Biochemist: The target is a peptidase M15 superfamily protein from Prevotellaceae.

Target sequence: MTTQEREHISEHFTWYELTRSGAALEHALDNTPNDRQRQALRALAENVLEPLRRRFGPIVVSSGFRSPAVNRLVGGVPGSQHLRGEAADIVIGDVDRGLHICHHIRRHLDFDQLIFEPLGSPTPRWLHVSYTATRRNRREMV

Starting binder sequence: SLRRVFVRRLQQFIRRLERILALSEARLAALRAAGRGGEEEREDRQFVEFIQEYIRMLRRFLRTQQ

Predicted complex (target, then binder):
């Protein structure tokens, strides 16, 4: 892990946490965001992840930014907001906690999409949350 | 079929949400019976309303899949 990855993107989150990828490590793929993608990640961290961290305690990000190669490898869709640095999948523990997180986001924060994942699972394991600073957030829950 | 598996799994998810809703409704009723109004009651009521809205959305989506 480089010195830059240890740097904080925001008060409680590091660049490592938002760019780490087991798939990238296993397959020696580059998962480095460019300037625009870093700006999007910072906006997501400041406007969504930090408020959640303050309300719910530590938030574990299972997937943040994905390069095109990483996105293809993990089966992500071509239009995924992970490609733009606009999305993070966070660990929810269980559906009840996920619902409390969703409720908080809907009441107090701007967001583009909220998706329980895996999609179609009766027991989702994480919540995909997205935010965009460059267009109107849709506030869409799937 | 894959559609039938998806519908069944979505129905299972909705039933899980319905159980969470029932527990949340029971908690809200208990707060009211104990005379505990104010912030706790508002938060619990709004959470109940959120789950109801989400279930309605999922049921509407489910109908389009059948």

The structures and binding effects discussed here are all computed predictions rather than measurements.

What happens when the binder takes valine 5 to methionine, arginine 9 to aspartate and glutamine 46 to aspartate?

Structural biologist: Predicted affinity is about the same, so the starting design remains the running best. On the binder's first helix, position 5 has no lasting target contact either way, and Asp9 lies against the target's Pro122 as arginine does. On the second helix, Asp46 replaces a hydrogen bond to the target's Arg107 with a salt bridge.

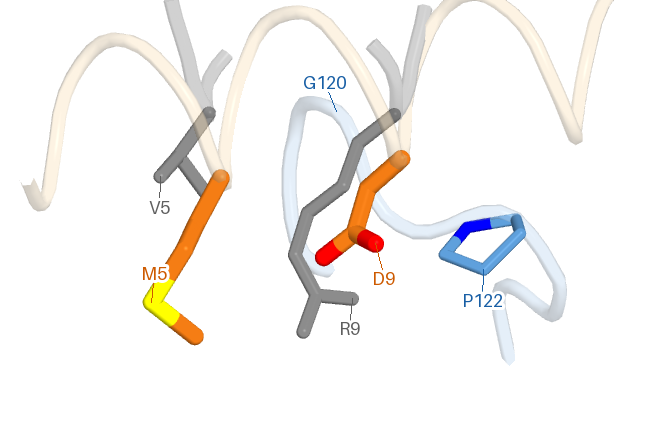
Arginine 9 to aspartate and valine 5 to methionine, with old side chains gray, new ones orange, and target residues Gly120 and Pro122 blue. Each close-up shows one of several predicted models, with close polar atoms joined by dashes; only those that persist from model to model count as bonds in the text.

Biochemist: What about isoleucine 20 to tyrosine, in the first helix?

Structural biologist: That mutant is predicted to bind worse. Tyrosine meets the same target residues as isoleucine, Val95, Asp96 and Leu99, and the binder's Phe6 even gains the target's Leu119. The contacts don't explain the loss, though this spot may suit a smaller aliphatic side chain.

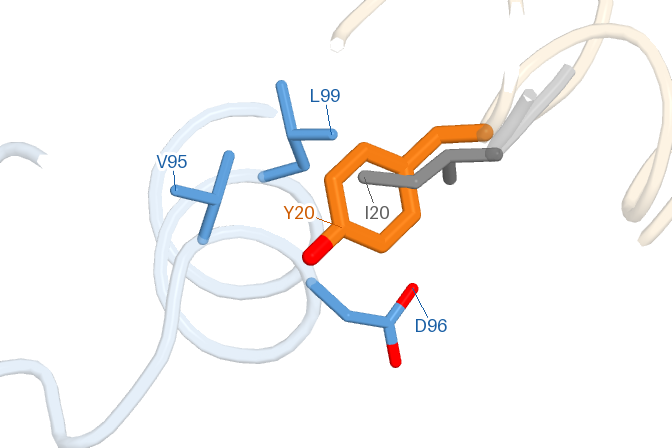
Isoleucine 20 to tyrosine, beside the target's Val95, Asp96 and Leu99.

Biochemist: And glutamate 43 to proline?

Structural biologist: Predicted affinity decreases sharply. Glu43 only grazes the target's His103, yet with proline the binder cannot be placed reliably. Proline lacks the backbone amide hydrogen that a helix uses, so it probably disturbs the second helix.

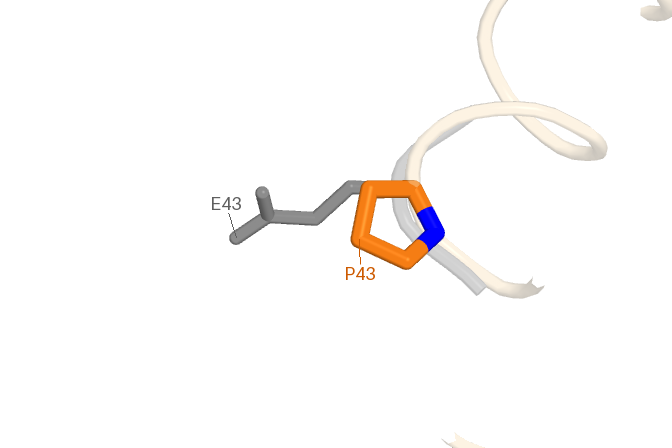
Glutamate 43 to proline, with no target residue near enough to draw.

Biochemist: Suppose we combine glutamine 12 to tyrosine, phenylalanine 13 to isoleucine and phenylalanine 47 to tyrosine.

Structural biologist: The combination is predicted to bind far worse, with no dependable model of the complex. In the running best, Gln12 rests on the target's Pro122, and Phe13 fits among the target's Val95, Phe116, Pro122 and Pro124. From the second helix, Phe47 covers the target's Leu99, His100 and His103. Any of these mutations could be responsible.

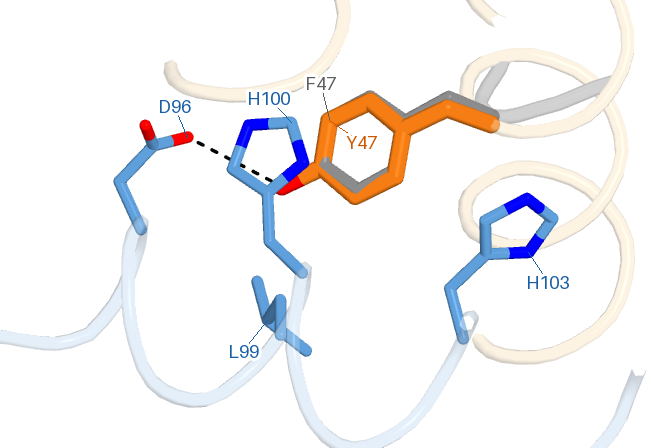
Phenylalanine 47 to tyrosine, with the target's Asp96, Leu99, His100 and His103.

Biochemist: How do arginine 9 to serine, arginine 16 to valine and phenylalanine 47 to threonine fare?

Structural biologist: Predicted affinity decreases greatly, and the binder shifts. Ser9 only skims the target loop from Gly120 to Pro122. Val16, on the first helix, keeps the target's Val95 but loses arginine's hydrogen bond to the Pro122 backbone. Thr47 loses the target's Leu99 and hardly reaches His100 and His103. Shortening all three side chains plausibly leaves too little surface in contact.

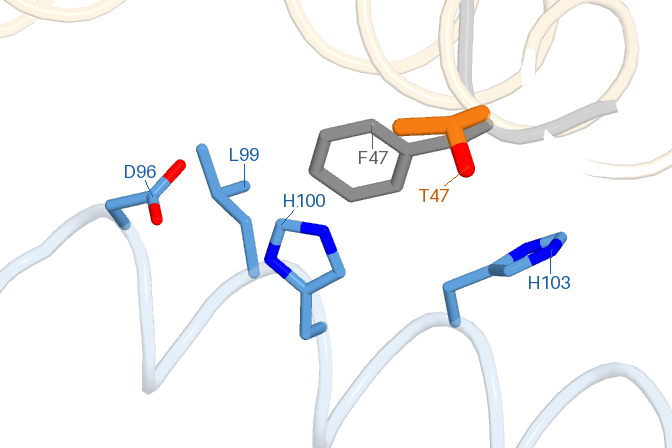
Phenylalanine 47 to threonine, with the target's Asp96, Leu99, His100 and His103.

Biochemist: What does arginine 9 to isoleucine do alone?

Structural biologist: It is predicted to bind worse. Isoleucine touches the target's Gly120 and Ser121 as well as Pro122, arginine's partner, so touching more of the loop is no guarantee of improvement. The contacts leave the cause unclear.

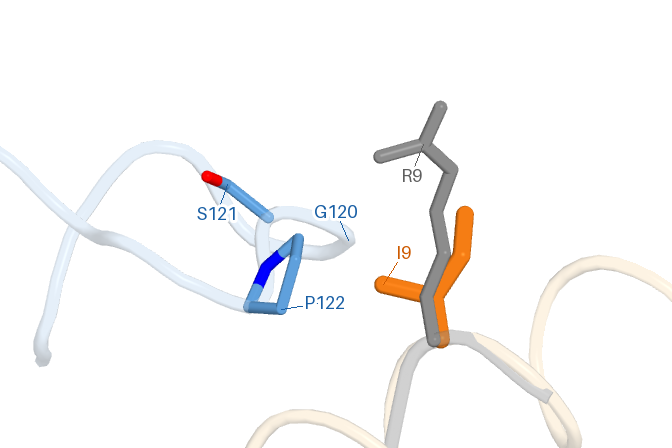
Arginine 9 to isoleucine, beside the target's Gly120, Ser121 and Pro122.

Biochemist: And methionine 57 to isoleucine, in the second helix?

Structural biologist: Predicted affinity increases, and this becomes the running best. Methionine only brushes the target's Met141 and Val142, and isoleucine only Met141. The gains lie elsewhere: the binder's Phe6 reaches the target's Leu119, and the binder's Leu10 settles against the target's Gly120 with a hydrogen bond between their backbones. Meanwhile, the binder's Ile20 loses the target's Asp96. The benefit may be indirect, through how the binder's helices sit together.

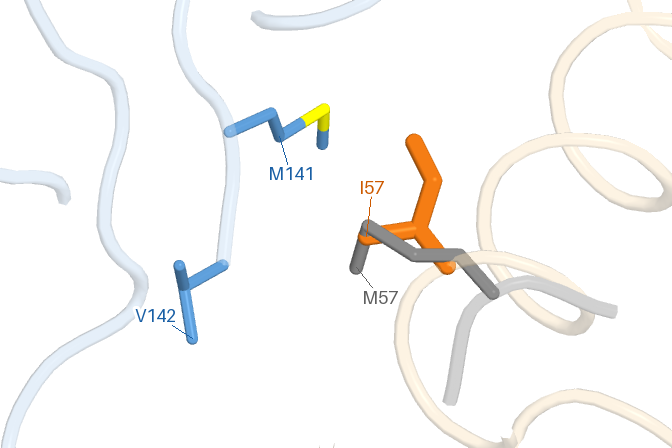
Methionine 57 to isoleucine, near the target's Met141 and Val142.

Biochemist: With Ile57 carried forward, what about its neighbour, leucine 58 to phenylalanine?

Structural biologist: Predicted affinity decreases. Either side chain meets the target's Val142. The binder's Tyr54 and Ile57 gain packing against the target's Cys102 and Met141 respectively, but its Leu10 and Phe61 lose theirs against the target's Gly120 and Val142. The larger ring may be displacing nearby side chains.

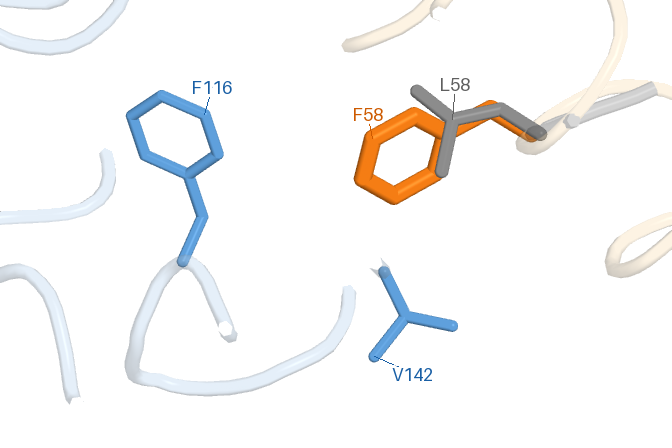
Leucine 58 to phenylalanine, with the target's Phe116 and Val142.

Biochemist: Take phenylalanine 13 to valine, phenylalanine 50 to methionine and tyrosine 54 to valine together.

Structural biologist: This mutant is predicted to bind much worse, and its position on the target is uncertain. Besides Phe13, it removes two rings from the second helix. Phe50 normally spans the target's Leu99, Cys102, His103, Arg106 and Met141. Tyr54 contacts the target's Leu99, Phe116, Met141 and Val142, and hydrogen bonds to the Val142 backbone. The replacements probably cannot fill this largely hydrophobic surface.

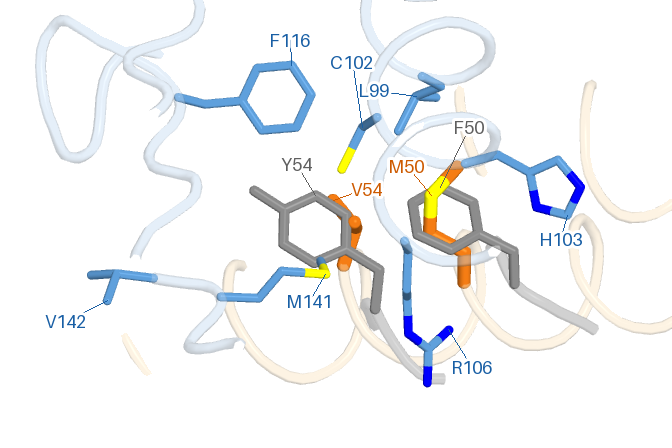
Phenylalanine 50 to methionine and tyrosine 54 to valine, amid target residues including Leu99, Phe116 and Met141.

Biochemist: What of leucine 10 to histidine, arginine 16 to phenylalanine and phenylalanine 47 to leucine?

Structural biologist: There is a large decrease in predicted affinity. His10 leaves the target's Gly120, and that backbone hydrogen bond, for Leu119 and Val142. Phe16 lies against the target's Val95, Pro122 and Pro124 without arginine's hydrogen bond, and Leu47 loses the target's His103. The binder gains a salt bridge from Arg27 to the target's Asp96 and a contact from Ile51 to the target's Leu99. These apparently cannot compensate, as its Phe6, Arg9 and Gln12 also lose contacts with the target loop.

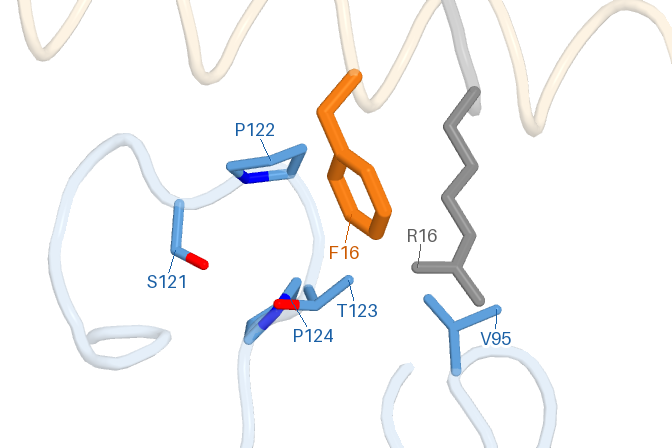
Arginine 16 to phenylalanine, with the target's Val95 and Ser121 through Pro124.

Biochemist: How about phenylalanine 50 to tyrosine, tyrosine 54 to phenylalanine and phenylalanine 61 to leucine?

Structural biologist: It is predicted to bind far worse, and no convincing arrangement emerges. Position 50 gains a hydroxyl that may be hard to bury, while position 54 loses one that may supply the hydrogen bond to the target's Val142. Further along that helix, position 61 loses a ring that contacts the target's Leu119 and Val142. Their individual effects can't be separated.

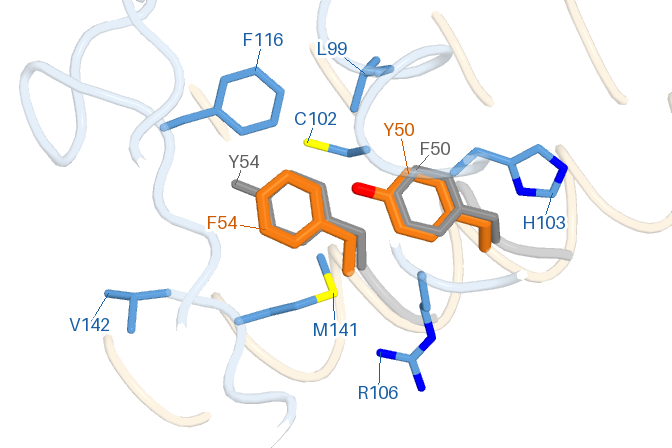
Phenylalanine 50 to tyrosine and tyrosine 54 to phenylalanine, amid target residues including Leu99, His103 and Val142.

Biochemist: And glutamate 53 to histidine, in the second helix?

Structural biologist: Predicted affinity decreases steeply. Glu53 forms a salt bridge with the target's Arg106, whereas histidine finds no stable partner. The binder's Leu10, Arg16 and Phe61 also lose packing against the target's Gly120, Val95 and Leu119 respectively, suggesting that the charge pair helps seat the whole binder.

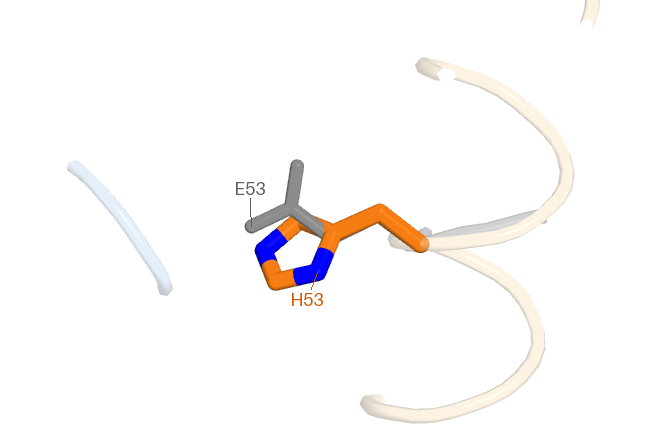
Glutamate 53 to histidine, with the old binder laid onto the new pose and no target residue near enough to draw.

Biochemist: What happens with just phenylalanine 13 to serine?

Structural biologist: The mutant is predicted to bind far worse, with no trustworthy placement. The ring links the target's helix at Val95, strand at Phe116 and loop at Pro122 and Pro124. Small, polar serine presumably leaves that hydrophobic junction empty. Losing the ring may also contribute to the results with isoleucine and valine here.

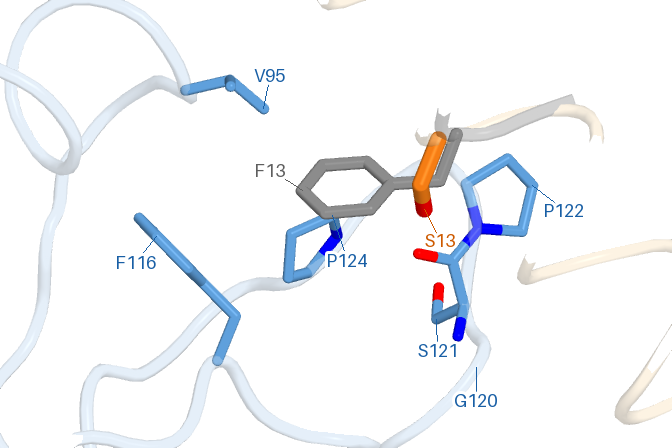
Phenylalanine 13 to serine, laid onto the earlier design's pose, with target residues including Val95, Phe116, Pro122 and Pro124.

Biochemist: And phenylalanine 61 to isoleucine?

Structural biologist: Predicted affinity decreases. Isoleucine keeps the target's Val142 but loses Leu119, and the binder's Leu10 loses its packing against the target's Gly120. The ring's longer reach seems useful for spanning strand and loop.

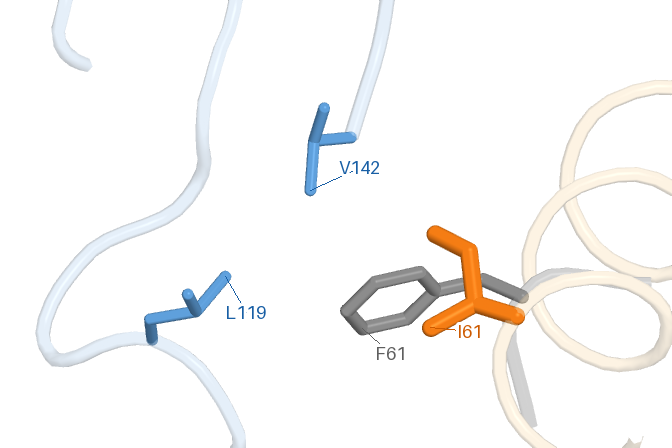
Phenylalanine 61 to isoleucine, beside the target's Leu119 and Val142.

Biochemist: Consider phenylalanine 6 to lysine, arginine 9 to isoleucine and glutamate 53 to arginine.

Structural biologist: That set is predicted to bind much worse, and the complex is poorly defined. Lysine puts a charge where Phe6 meets the target's Leu119 and Gly120, and Arg53 would face the target's Arg106, probably turning attraction into repulsion. Ile9 is also unfavorable alone in the starting design, so all three may contribute.

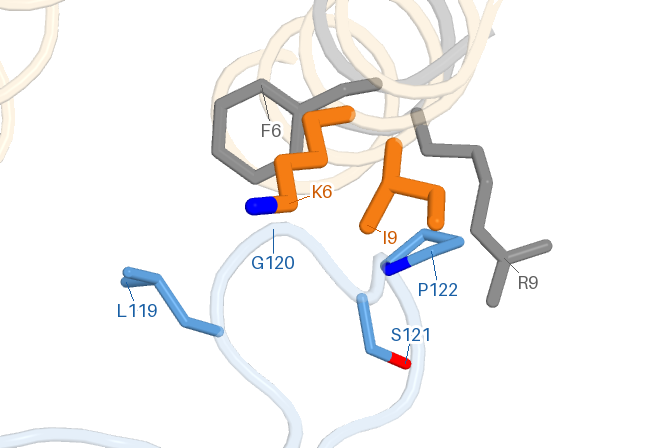
Phenylalanine 6 to lysine and arginine 9 to isoleucine, laid onto the earlier design's pose, with the target's Leu119 through Pro122.

Biochemist: What about arginine 9 to tyrosine?

Structural biologist: Predicted affinity is essentially unchanged, and the running best keeps arginine. Both side chains lean on the target's Pro122. Together with the aspartate mutant, this suggests that position 9 needs no positive charge, although isoleucine shows that its tolerance has limits.

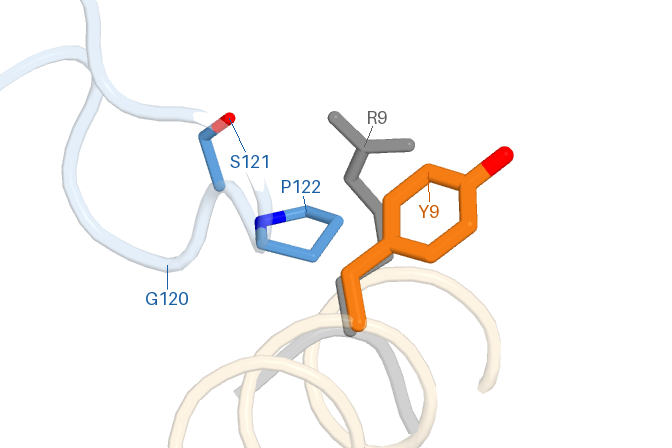
Arginine 9 to tyrosine, beside the target's Gly120, Ser121 and Pro122.

Biochemist: How do leucine 10 to asparagine, glutamine 46 to histidine and tyrosine 54 to methionine turn out?

Structural biologist: Predicted affinity decreases greatly, leaving no reliable binding geometry. Each original residue makes a hydrogen bond with the target, to Gly120, Arg107 and Val142 respectively. Leu10 uses its backbone, so asparagine could in principle keep that bond, but it is much less hydrophobic. Methionine offers neither tyrosine's ring nor its hydroxyl. No single cause is isolated.

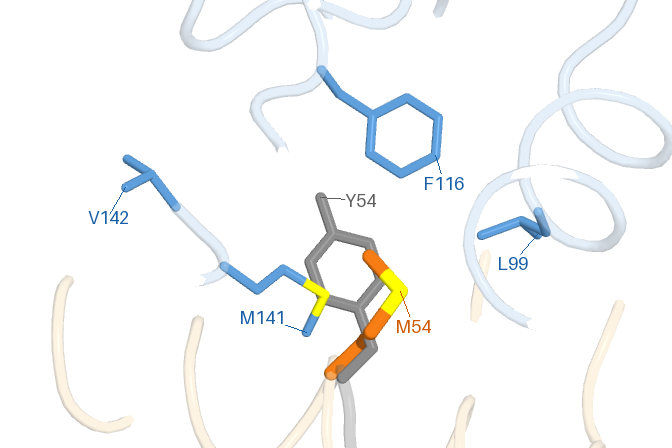
Tyrosine 54 to methionine, with the target's Leu99, Phe116, Met141 and Val142.

Biochemist: And glutamine 46 to arginine, phenylalanine 47 to arginine and phenylalanine 50 to leucine?

Structural biologist: This one is predicted to bind far worse and cannot be positioned with any certainty. The original residues line the target helix bearing Leu99, His103, Arg106 and Arg107. Adding positive charges near those arginines while removing two rings probably costs both electrostatic and shape complementarity.

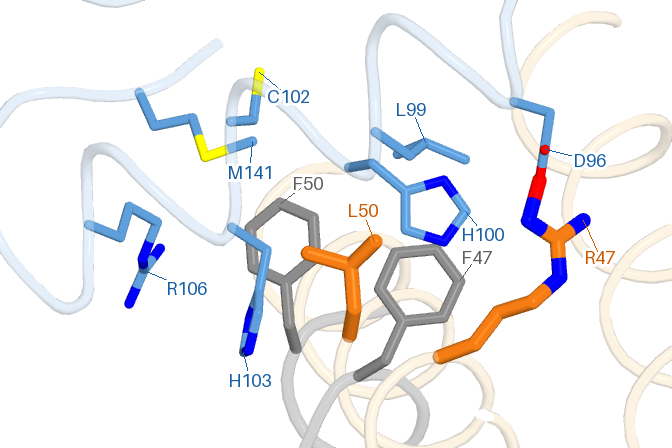
Phenylalanine 50 to leucine and phenylalanine 47 to arginine, with target residues including Leu99, His103 and Arg106.

Biochemist: What about arginine 16 to valine, leucine 23 to alanine and aspartate 44 to glutamine?

Structural biologist: The mutant is predicted to bind better and becomes the running best. Val16 keeps the target's Val95 but gives up the hydrogen bond to Pro122. Binder positions 23 and 44, on the first and second helices, have no persistent target contact before or after, and the binder's Phe61 loses the target's Leu119. The contacts don't explain the gain, and no one mutation can take credit. Since Val16 is acceptable here, the earlier loss with Ser9 and Thr47 may owe more to those partners.

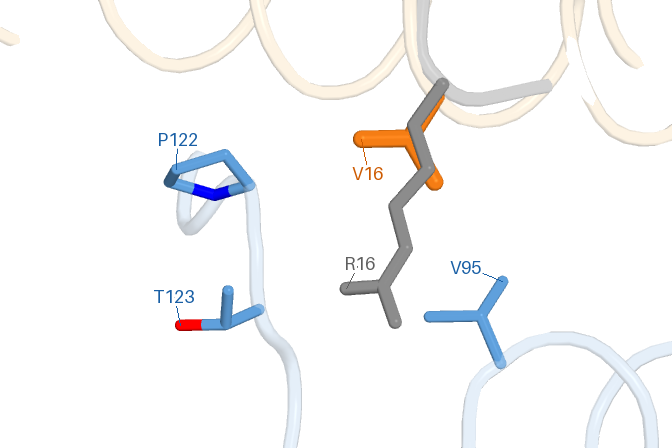
Arginine 16 to valine, with the target's Val95, Pro122 and Thr123.

Biochemist: Which design is best overall?

Structural biologist: That one, which is predicted to bind far better than the start, with a confidently modelled interface. It carries methionine 57 to isoleucine, arginine 16 to valine, leucine 23 to alanine and aspartate 44 to glutamine.

Final binder sequence: SLRRVFVRRLQQFIRVLERILAASEARLAALRAAGRGGEEEREQRQFVEFIQEYIRILRRFLRTQQ

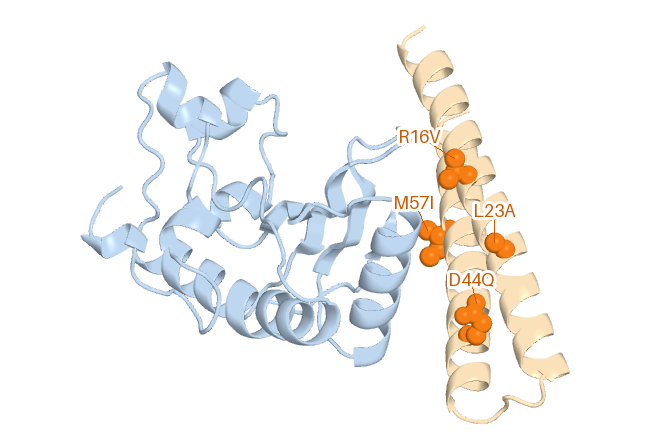
The whole final complex, with the target pale blue, the binder pale orange and side chains that differ from the start as orange spheres.

Biochemist: So what does this target want from a binder?

Structural biologist: The predictions favor an aromatic, hydrophobic face across two helices. The clearest case is the binder's Phe13, set among the target's Val95, Phe116 and loop prolines. The binder's Phe47, Phe50 and Tyr54 surround the target's Leu99, with Tyr54 also bonding to the target's Val142 backbone, though their support comes from combined mutations. Around this core, the favored binder has Phe6 and Leu10 against the target's Gly120, aliphatic residues at 17, 20 and 58, isoleucine at 57 and phenylalanine at 61.

Facing the target's Arg106 and Arg107, the predictions favor glutamate at binder position 53, although its salt bridge is not a steady feature of the final model, and a hydrogen bond acceptor such as glutamine at 46. Positions 9 and 16 allow some variety. They argue against shrinking the central rings, putting larger rings at 20 or 58, isoleucine at 9, proline within the second helix, and positive charge opposite the target's arginines.